# An antibody interface on a phage tail assembly protein

Our starting design was an antibody Fv against a phage tail assembly protein from the Rhizobium/Agrobacterium group, possibly just one domain of it.

Target: MPDIDFSDYEPLADGASSADHAGDAAGPRIEALEPTAGERSYVLLAPRRVDGEPLRRITLRALTQQDLDDVANGEIASRRLLLCRLAGLHPDIIRSLIWPDSEAIHQMFIDMLPDFLKD

Starting design: VH: EVQLQQSGAELVRPGALVKLSCKASGFDIRYFAIHWVKQRPEQGLEWIGRIFPKLDSTIYDPKFQGKASITADTSSNTAYLQLSSLTSEDTAVYYCARAVLQDDAYSFDYWGQGTSVTVSS VL: DIQMTQSPASLSVSVGETVTITCRASENIDDDLAWYQQKQGKSPQLLVYAASNLADGVPSRFSGSGSGTQYSLKINSLQSEDFGNYYCQHEDWFGRITFGGGTKLEIK

The predicted pose of the binder on its target:
């Protein structure tokens, strides 16, 4: 039963298109009403300082349909790159974490992945 | 220095329940994924599941859903595998192993010595 | 689900020979593959991680290679202590582990 026609509902795909909507003149303006929905965060045992600002917590946003499409089409070619995209962090920041913090972040990321991605 | 010491051999009856232990020394299991692996006599390795204690996160192979329960007690630095409703198919050696992430790939760098479970009628 | 097909299932060779064991994945696994040796009555031991990196203490006669869906473990100048079982292992993006079916290496 297609009692809910998802063709009327566009997914929240802005994570892949950049929040810099300088190019957004071509499409609808879309924003999340509940921007923290589905996100998970982890408080670092060993905080970092990134470009002068403290980084004490790493937050992974929820996956969007665009993220899934980018994995499927090869735009995101590794688990580490998808993790960094959800975190909004440069890979060098992830590589700077002490081992327990890095392990916790990767395991939290694994817990967020939907089962259908393995197919 | 790093060691995983597993509990002793078990001889149990069908339908029973058994709880195996894996005590870690030389590291804090809170920050490592601890995996359990089954090996039936003269057969290969079969993954059961794993726990990451810091997040209280478990993942199981679908074949072991409802059969296996993996827990950890971080105060005793010990992981556990509980097997329920035992049958002869559960007769095996059970290993615990520590996972590490290197070059975006996991491997098991340390293994326990294994616990033999024999289910006999 | 990713399938790992390991071959050969068994192999009988003489000391000094070169052995190659292969592991084929049903889809690209991006070098997320490890090799283990299990001697009779013992726990598995890590030989190779991330397809090609030797674990500490592993003799240099062992090497791992491959990419994509096909990977190999090579043992040059086989020694008598190398007999036993060999397994490949993959971890998917979900943290699930798949082992190859194993290769029994017997020394003539």
């Amino acid at each position: 039963m297609p009692d809910i026609d998802f063709s009327d509902y566009e997914p929240l795909a802005d994570g892949a298109s950049s929040a810099d909507h300088a190019g957004d003149a071509a499409g609808p303006r879309i924003e999340a009403l509940e921007p923290t929905a589905g996100e998970r965060s982890y408080v670092l045992l060993a905080p970092r300082r990134v470009d002068g600002e403290p980084l004490r917590r790493i937050t992974l946003r929820a996956l969007t349909q665009q993220d899934l499409d980018d994995v499927a089409n090869g735009e995101i070619a590794s688990r580490r790159l998808l993790l960094c995209r959800l975190a909004g962090l440069h890979p060098d920041i992830i590589r700077s974490l002490i081992w327990p913090d890095s392990e916790a972040i990767h395991q939290m990321f694994i817990d967020m992945l939907p089962d259908f991605l393995k197919d | 220095e790093v060691q995983l010491q597993q509990s002793g051999a078990e001889l149990v009856r069908p339908g029973a329940l058994v709880k195996l232990s894996c005590k870690a020394s030389g590291f804090d299991i809170r920050y490592f994924a601890i995996h359990w692996v089954k090996q039936r006599p003269e057969q290969g390795l079969e993954w059961i599941g794993r726990i990451f204690p810091k997040l209280d996160s478990t993942i199981y192979d679908p074949k072991f859903q409802g059969k296996a329960s993996i827990t950890a007690d971080t105060s005793s630095n010990t992981a556990y595998l509980q097997l329920s409703s035992l049958t002869s198919e559960d007769t095996a050696v059970y290993y615990c192993a520590r996972a590490v992430l290197q070059d975006d790939a996991y491997s098991f760098d340390y293994w326990g010595q294994g616990t033999s479970v024999t289910v006999s009628s | 689900d990713i399938q790992m097909t390991q071959s050969p299932a068994s192999l009988s060779v003489s000391v000094g020979e070169t052995v190659t064991i292969t592991c084929r994945a049903s889809e690209n696994i991006d070098d997320d593959l490890a090799w283990y040796q299990q001697k009779q009555g013992k726990s598995p031991q890590l030989l190779v991680y991330a397809a090609s990196n030797l674990a500490d203490g592993v003799p240099s006669r062992f090497s791992g290679s491959g990419s994509g869906t096909q990977y190999s473990l090579k043992i040059n100048s086989l020694q008598s202590e190398d007999f036993g079982n060999y397994y490949c292992q993959h971890e998917d993006w979900f943290g699930r582990i798949t082992f190859g079916g194993g290769t029994k290496l017997e020394i003539k």

Numbering runs sequentially along each chain. Every structure and binding effect here was predicted from modelled interfaces, and none was measured.

The heavy chain lay along the target's helical stretch from W99 to D111. The light chain gathered around target R79, with light-chain F94 reaching toward the target's C-terminal loop. Each variant was made from, and compared with, the best design so far, which we'll call the parent.

## The central helix and the C-terminal loop

We began with heavy-chain S57P+D104E. S57 had hydrogen-bonded to target D111, and D104 had rested against target R80. The variant was predicted to bind far more loosely than the parent, and it had no reliable placement. Proline lacks serine's hydroxyl and glutamate reaches farther than aspartate, so either could have been responsible.

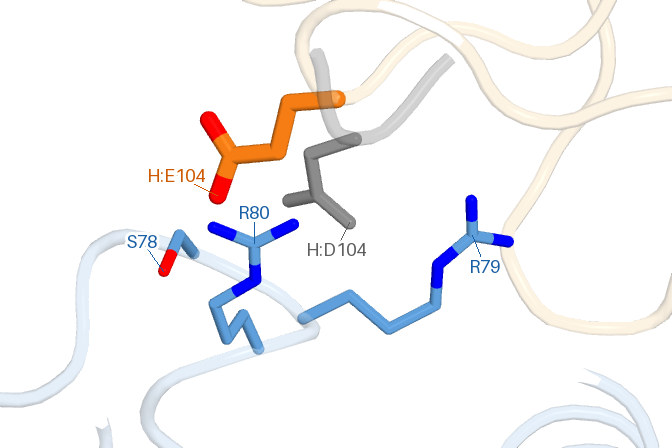
Heavy-chain D104E, laid onto the parent's pose near target S78, R79 and R80, with the old side chain gray, the new one orange and target residues blue. Dashes in these pictures mark polar contacts in a single prediction; the text counts only contacts that most of the models share.

Light-chain F94E replaced a ring that touched target L113, L117 and K118. Predicted affinity held steady, and the parent stayed. The glutamate still met L117 and K118 and hydrogen-bonded to the K118 backbone, while heavy-chain D104 gained a salt bridge to target R80. The ring was apparently dispensable.

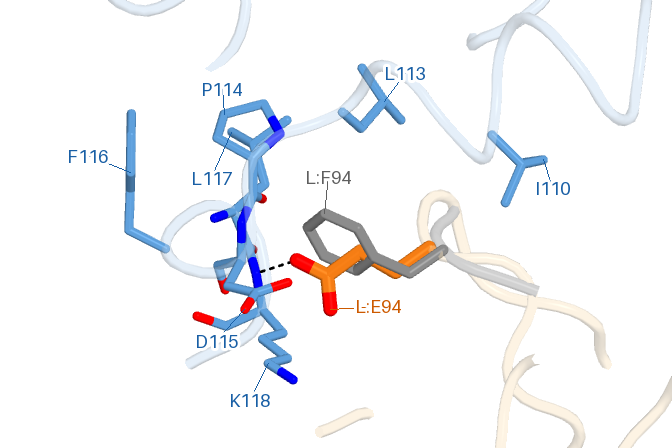
Light-chain F94E beside target L113, L117 and K118.

Next came heavy-chain L55Y+L101N. L55 had lain against target Q107 and M108, and L101 against target H106. The pair was expected to lower affinity sharply and was dropped. With no dependable pose, the contacts could not say which mutation mattered.

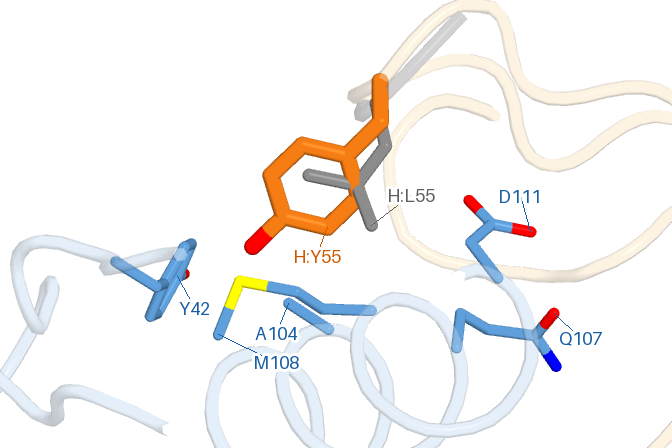
Heavy-chain L55Y, laid onto the parent's pose near target A104, Q107 and M108.

Light-chain F94D returned to the ring beside target L113, L117 and K118. Introducing it brought no real shift in predicted binding, so the parent remained. Aspartate touched only K118, and the heavy-chain D104 salt bridge appeared again. The leucine contacts seemed to be worth little, or easily compensated.

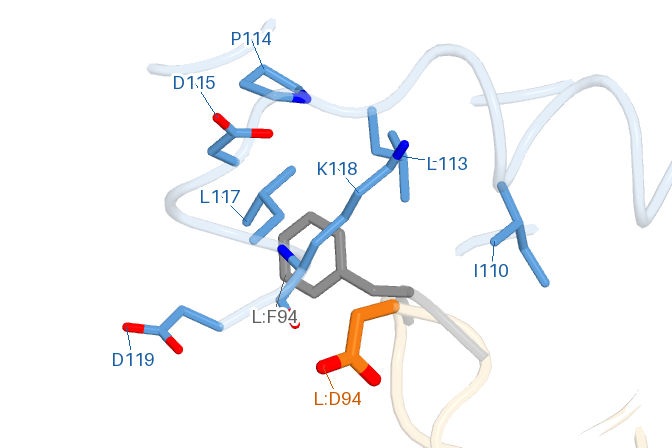
Light-chain F94D near target L113, L117 and K118.

Heavy-chain Y106W altered a tyrosine that hydrogen-bonded to target E103 and Q107. This variant was a weaker predicted binder, with an uncertain pose, and was set aside. Tryptophan is bulkier and has no hydroxyl, so it probably could not serve both polar partners.

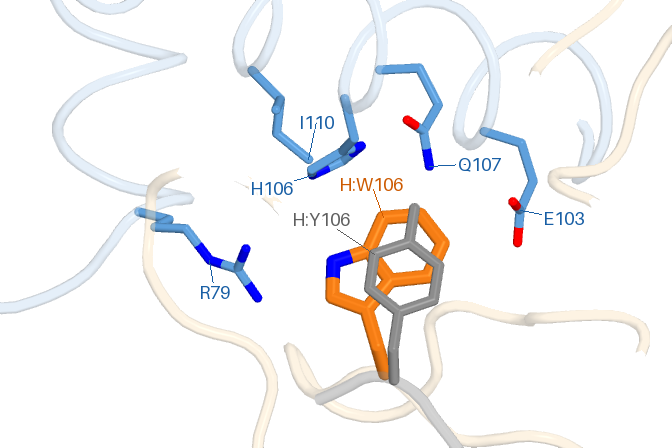
Heavy-chain Y106W with target E103, H106 and Q107.

Then heavy-chain L55Y was combined with light-chain F94S, replacing the leucine on target Q107 and M108 and the ring on the C-terminal loop. The variant was predicted to bind more tightly and became the parent. Y55 kept the leucine's contacts and added packing and a hydrogen bond to the backbone at target A104. S94 touched only target K118, and heavy-chain D104 gained hydrogen bonds involving target R79 and R80. Neither mutation was tested alone, but tyrosine could evidently fit at 55, casting suspicion on L101N in the earlier pair.

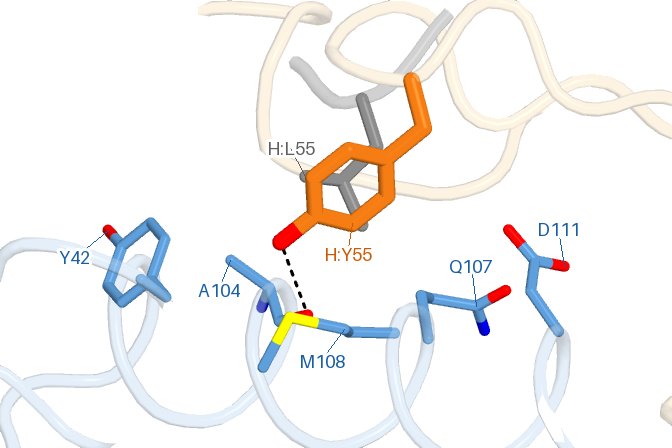
Heavy-chain L55Y beside target A104, Q107 and M108.

## Around target R79 and R80

Light-chain D32Y+E91D changed two acids, each salt-bridged to target R79. Predicted affinity improved, and both mutations were carried forward. The shorter D91 kept its salt bridge, while Y32 lay against R79 and hydrogen-bonded to its backbone. One acid plus a ring may suit this arginine better than two neighboring acids, though the credit belonged to the pair.

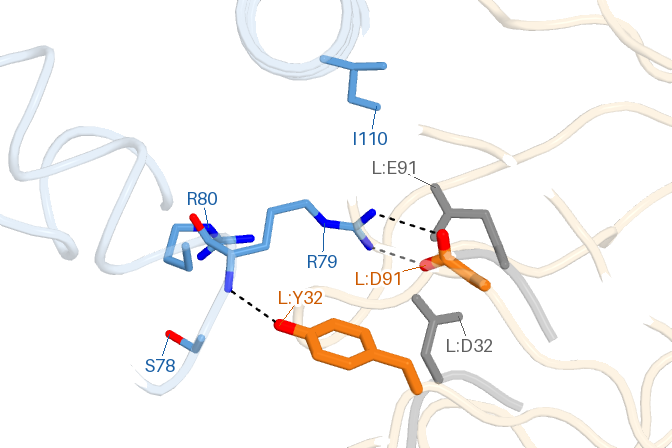
Light-chain D32Y+E91D around target S78, R79 and R80.

By now, heavy-chain D104 made salt bridges and backbone hydrogen bonds with both target R79 and R80. Mutating it, D104S was expected to cut affinity drastically and was discarded. No trustworthy pose emerged. A short, neutral serine presumably could not replace a carboxylate between two arginines.

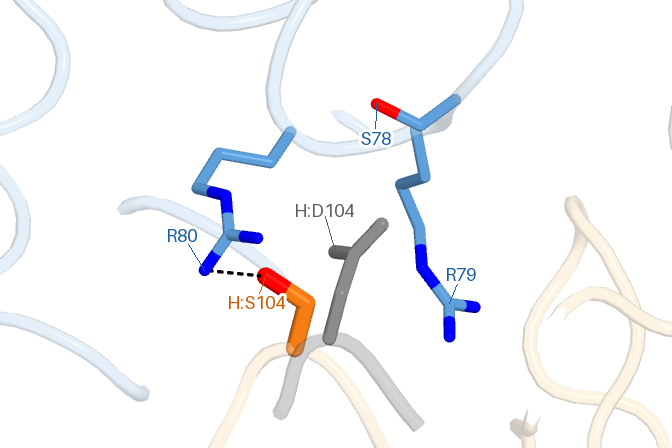
Heavy-chain D104S with target S78, R79 and R80.

Heavy-chain F52R+D104Y changed that same aspartate along with a ring lying on target E103, A104 and Q107. Together they brought a steep decline in predicted binding, again without a settled pose, and the parent stood. Losing the aspartate might have been enough, so F52R could not be judged separately.

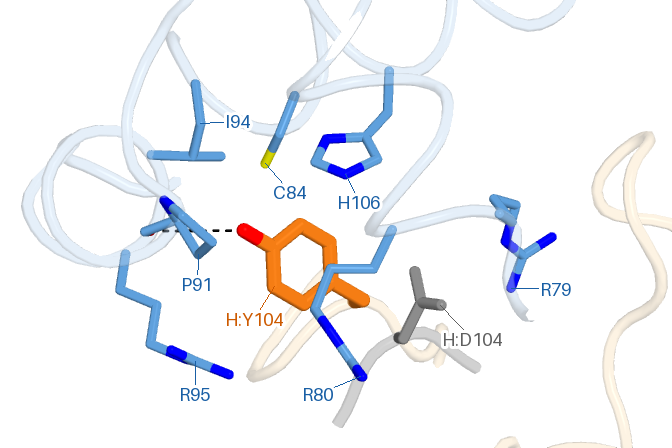
Heavy-chain D104Y with target R79, R80 and H106.

We then come to heavy-chain F32H with light-chain W93P. F32 had touched target W99 and E103, while W93 spread across target V71, A77, S78, R79 and L82. This was a weaker predicted binder and was not kept. H32 retained only W99, P93 retained only R79, and light-chain D92 lost its backbone hydrogen bond to R79. Removing the broad indole surface was a plausible cause, though not an isolated one.

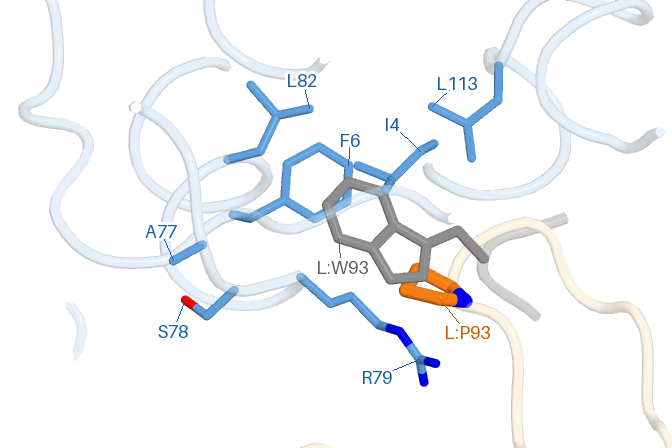
Light-chain W93P near target A77, S78, R79 and L82.

Light-chain D92G changed a residue that hydrogen-bonded to target R79 through its own backbone. The model made this variant tighter, and it became the parent. Glycine kept that bond, and light-chain I2 gained a backbone hydrogen bond with target D119, although a few heavy-chain contacts disappeared, including the D104 salt bridge to R79. Perhaps removing an acid, or freeing the loop, let the target's acidic end settle closer.

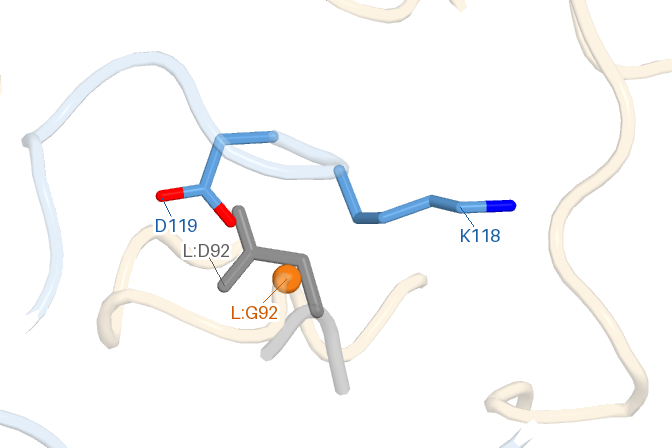
Light-chain D92G near target K118 and D119.

## Across the two chains

Heavy-chain R50S came with light-chain Y32F. R50 had hydrogen-bonded to target Q107 and salt-bridged to target D111, and Y32 had held target R79. Predicted affinity fell greatly, so the parent stayed. The antibody moved to a different pose, with S50 merely grazing target L45 and F32 lying on target P54 and R56. Both mutations removed polar groups that may have fixed the original orientation.

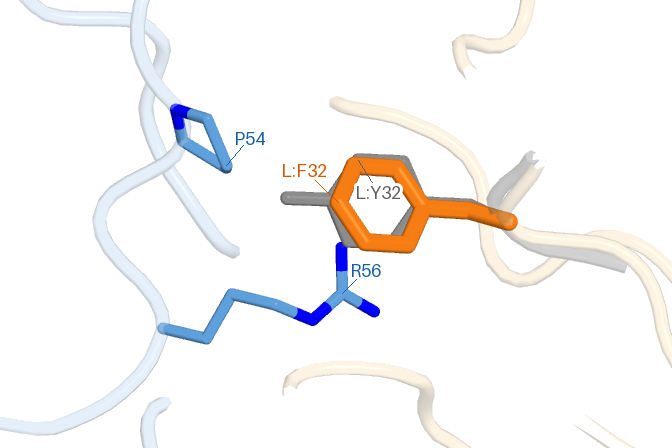
Light-chain Y32F near target P54 and R56, with the parent laid onto the variant's pose.

Light-chain R96K exchanged an arginine that touched target D119. It was expected to leave affinity intact and was not adopted. Lysine made the same contact, suggesting that either long, positive side chain would serve.

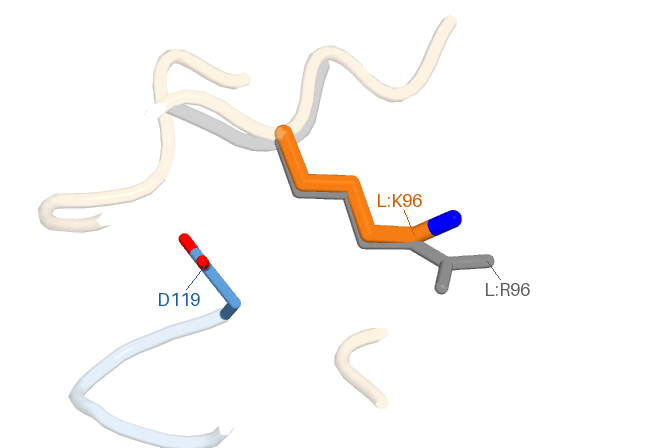
Light-chain R96K beside target D119.

Heavy-chain Y31S+Y55F changed the tyrosine on target W99 and P100 and the one on target A104, Q107 and M108. Predicted binding hardly shifted, and the parent was retained. S31 hydrogen-bonded to W99 through its own backbone. F55 still packed on A104 and M108 but lost Q107 and the hydrogen bond. The hydroxyl at 55 therefore looked optional, unless S31 compensated.

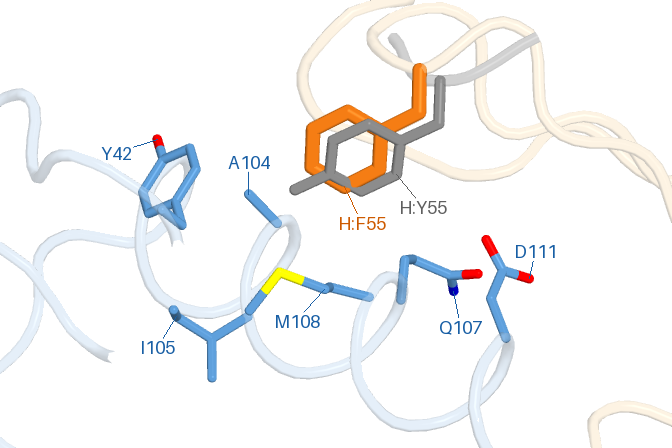
Heavy-chain Y55F beside target A104, Q107 and M108.

Light-chain Y32T replaced the ring that lay against target R79 and hydrogen-bonded to its backbone. The result was a weaker predicted binder, which was not kept. Threonine made no stable target contact, and heavy-chain D104 and light-chain W93 each lost a hydrogen bond to R79, though D104 regained its salt bridge there. A hydroxyl on so short a side chain probably could not reach.

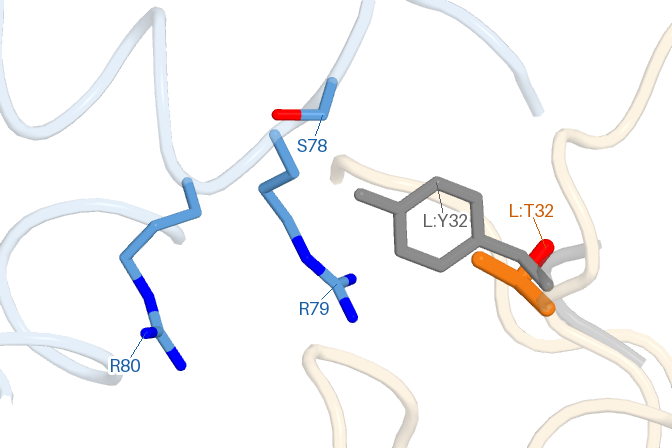
Light-chain Y32T with target S78, R79 and R80.

## What the target wants

The best design overall carried heavy-chain L55Y and light-chain D32Y, E91D, D92G and F94S. Its modelled interface was confident, and it was predicted to bind far better than the starting design.

Final design: VH: EVQLQQSGAELVRPGALVKLSCKASGFDIRYFAIHWVKQRPEQGLEWIGRIFPKYDSTIYDPKFQGKASITADTSSNTAYLQLSSLTSEDTAVYYCARAVLQDDAYSFDYWGQGTSVTVSS VL: DIQMTQSPASLSVSVGETVTITCRASENIDDYLAWYQQKQGKSPQLLVYAASNLADGVPSRFSGSGSGTQYSLKINSLQSEDFGNYYCQHDGWSGRITFGGGTKLEIK

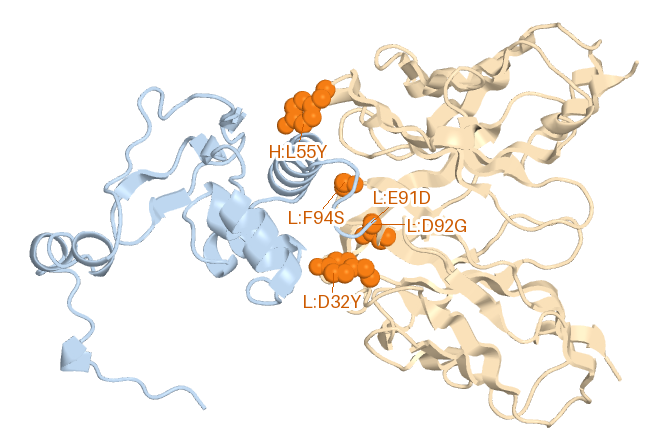
The final complex, with the target pale blue, the binder pale orange and side chains that differ from the start as orange spheres.

Around target R79 and R80, the predictions favored aspartate at heavy-chain 104, where every variant with a replacement fared far worse, although only serine was tested alone. They also favored light-chain Y32 against R79, D91 for its salt bridge, and glycine at 92, where the backbone made the bond. Light-chain W93 supplied broad packing out to target V71 and L82.

Along the central helix, they favored heavy-chain Y106 for target E103 and Q107, and an aromatic ring at heavy-chain 55 over target A104 and M108. Heavy-chain R50, F52, S57 and L101 seemed worth preserving, though each was changed only in a pair. Near the target's C-terminal loop there was more latitude: light-chain 94 accepted polar or acidic side chains, and 96 accepted lysine.

The predictions argued against removing the acid at heavy-chain 104, enlarging heavy-chain Y106 to tryptophan, or shortening light-chain Y32, and they urged caution with proline at heavy-chain 57 or light-chain 93.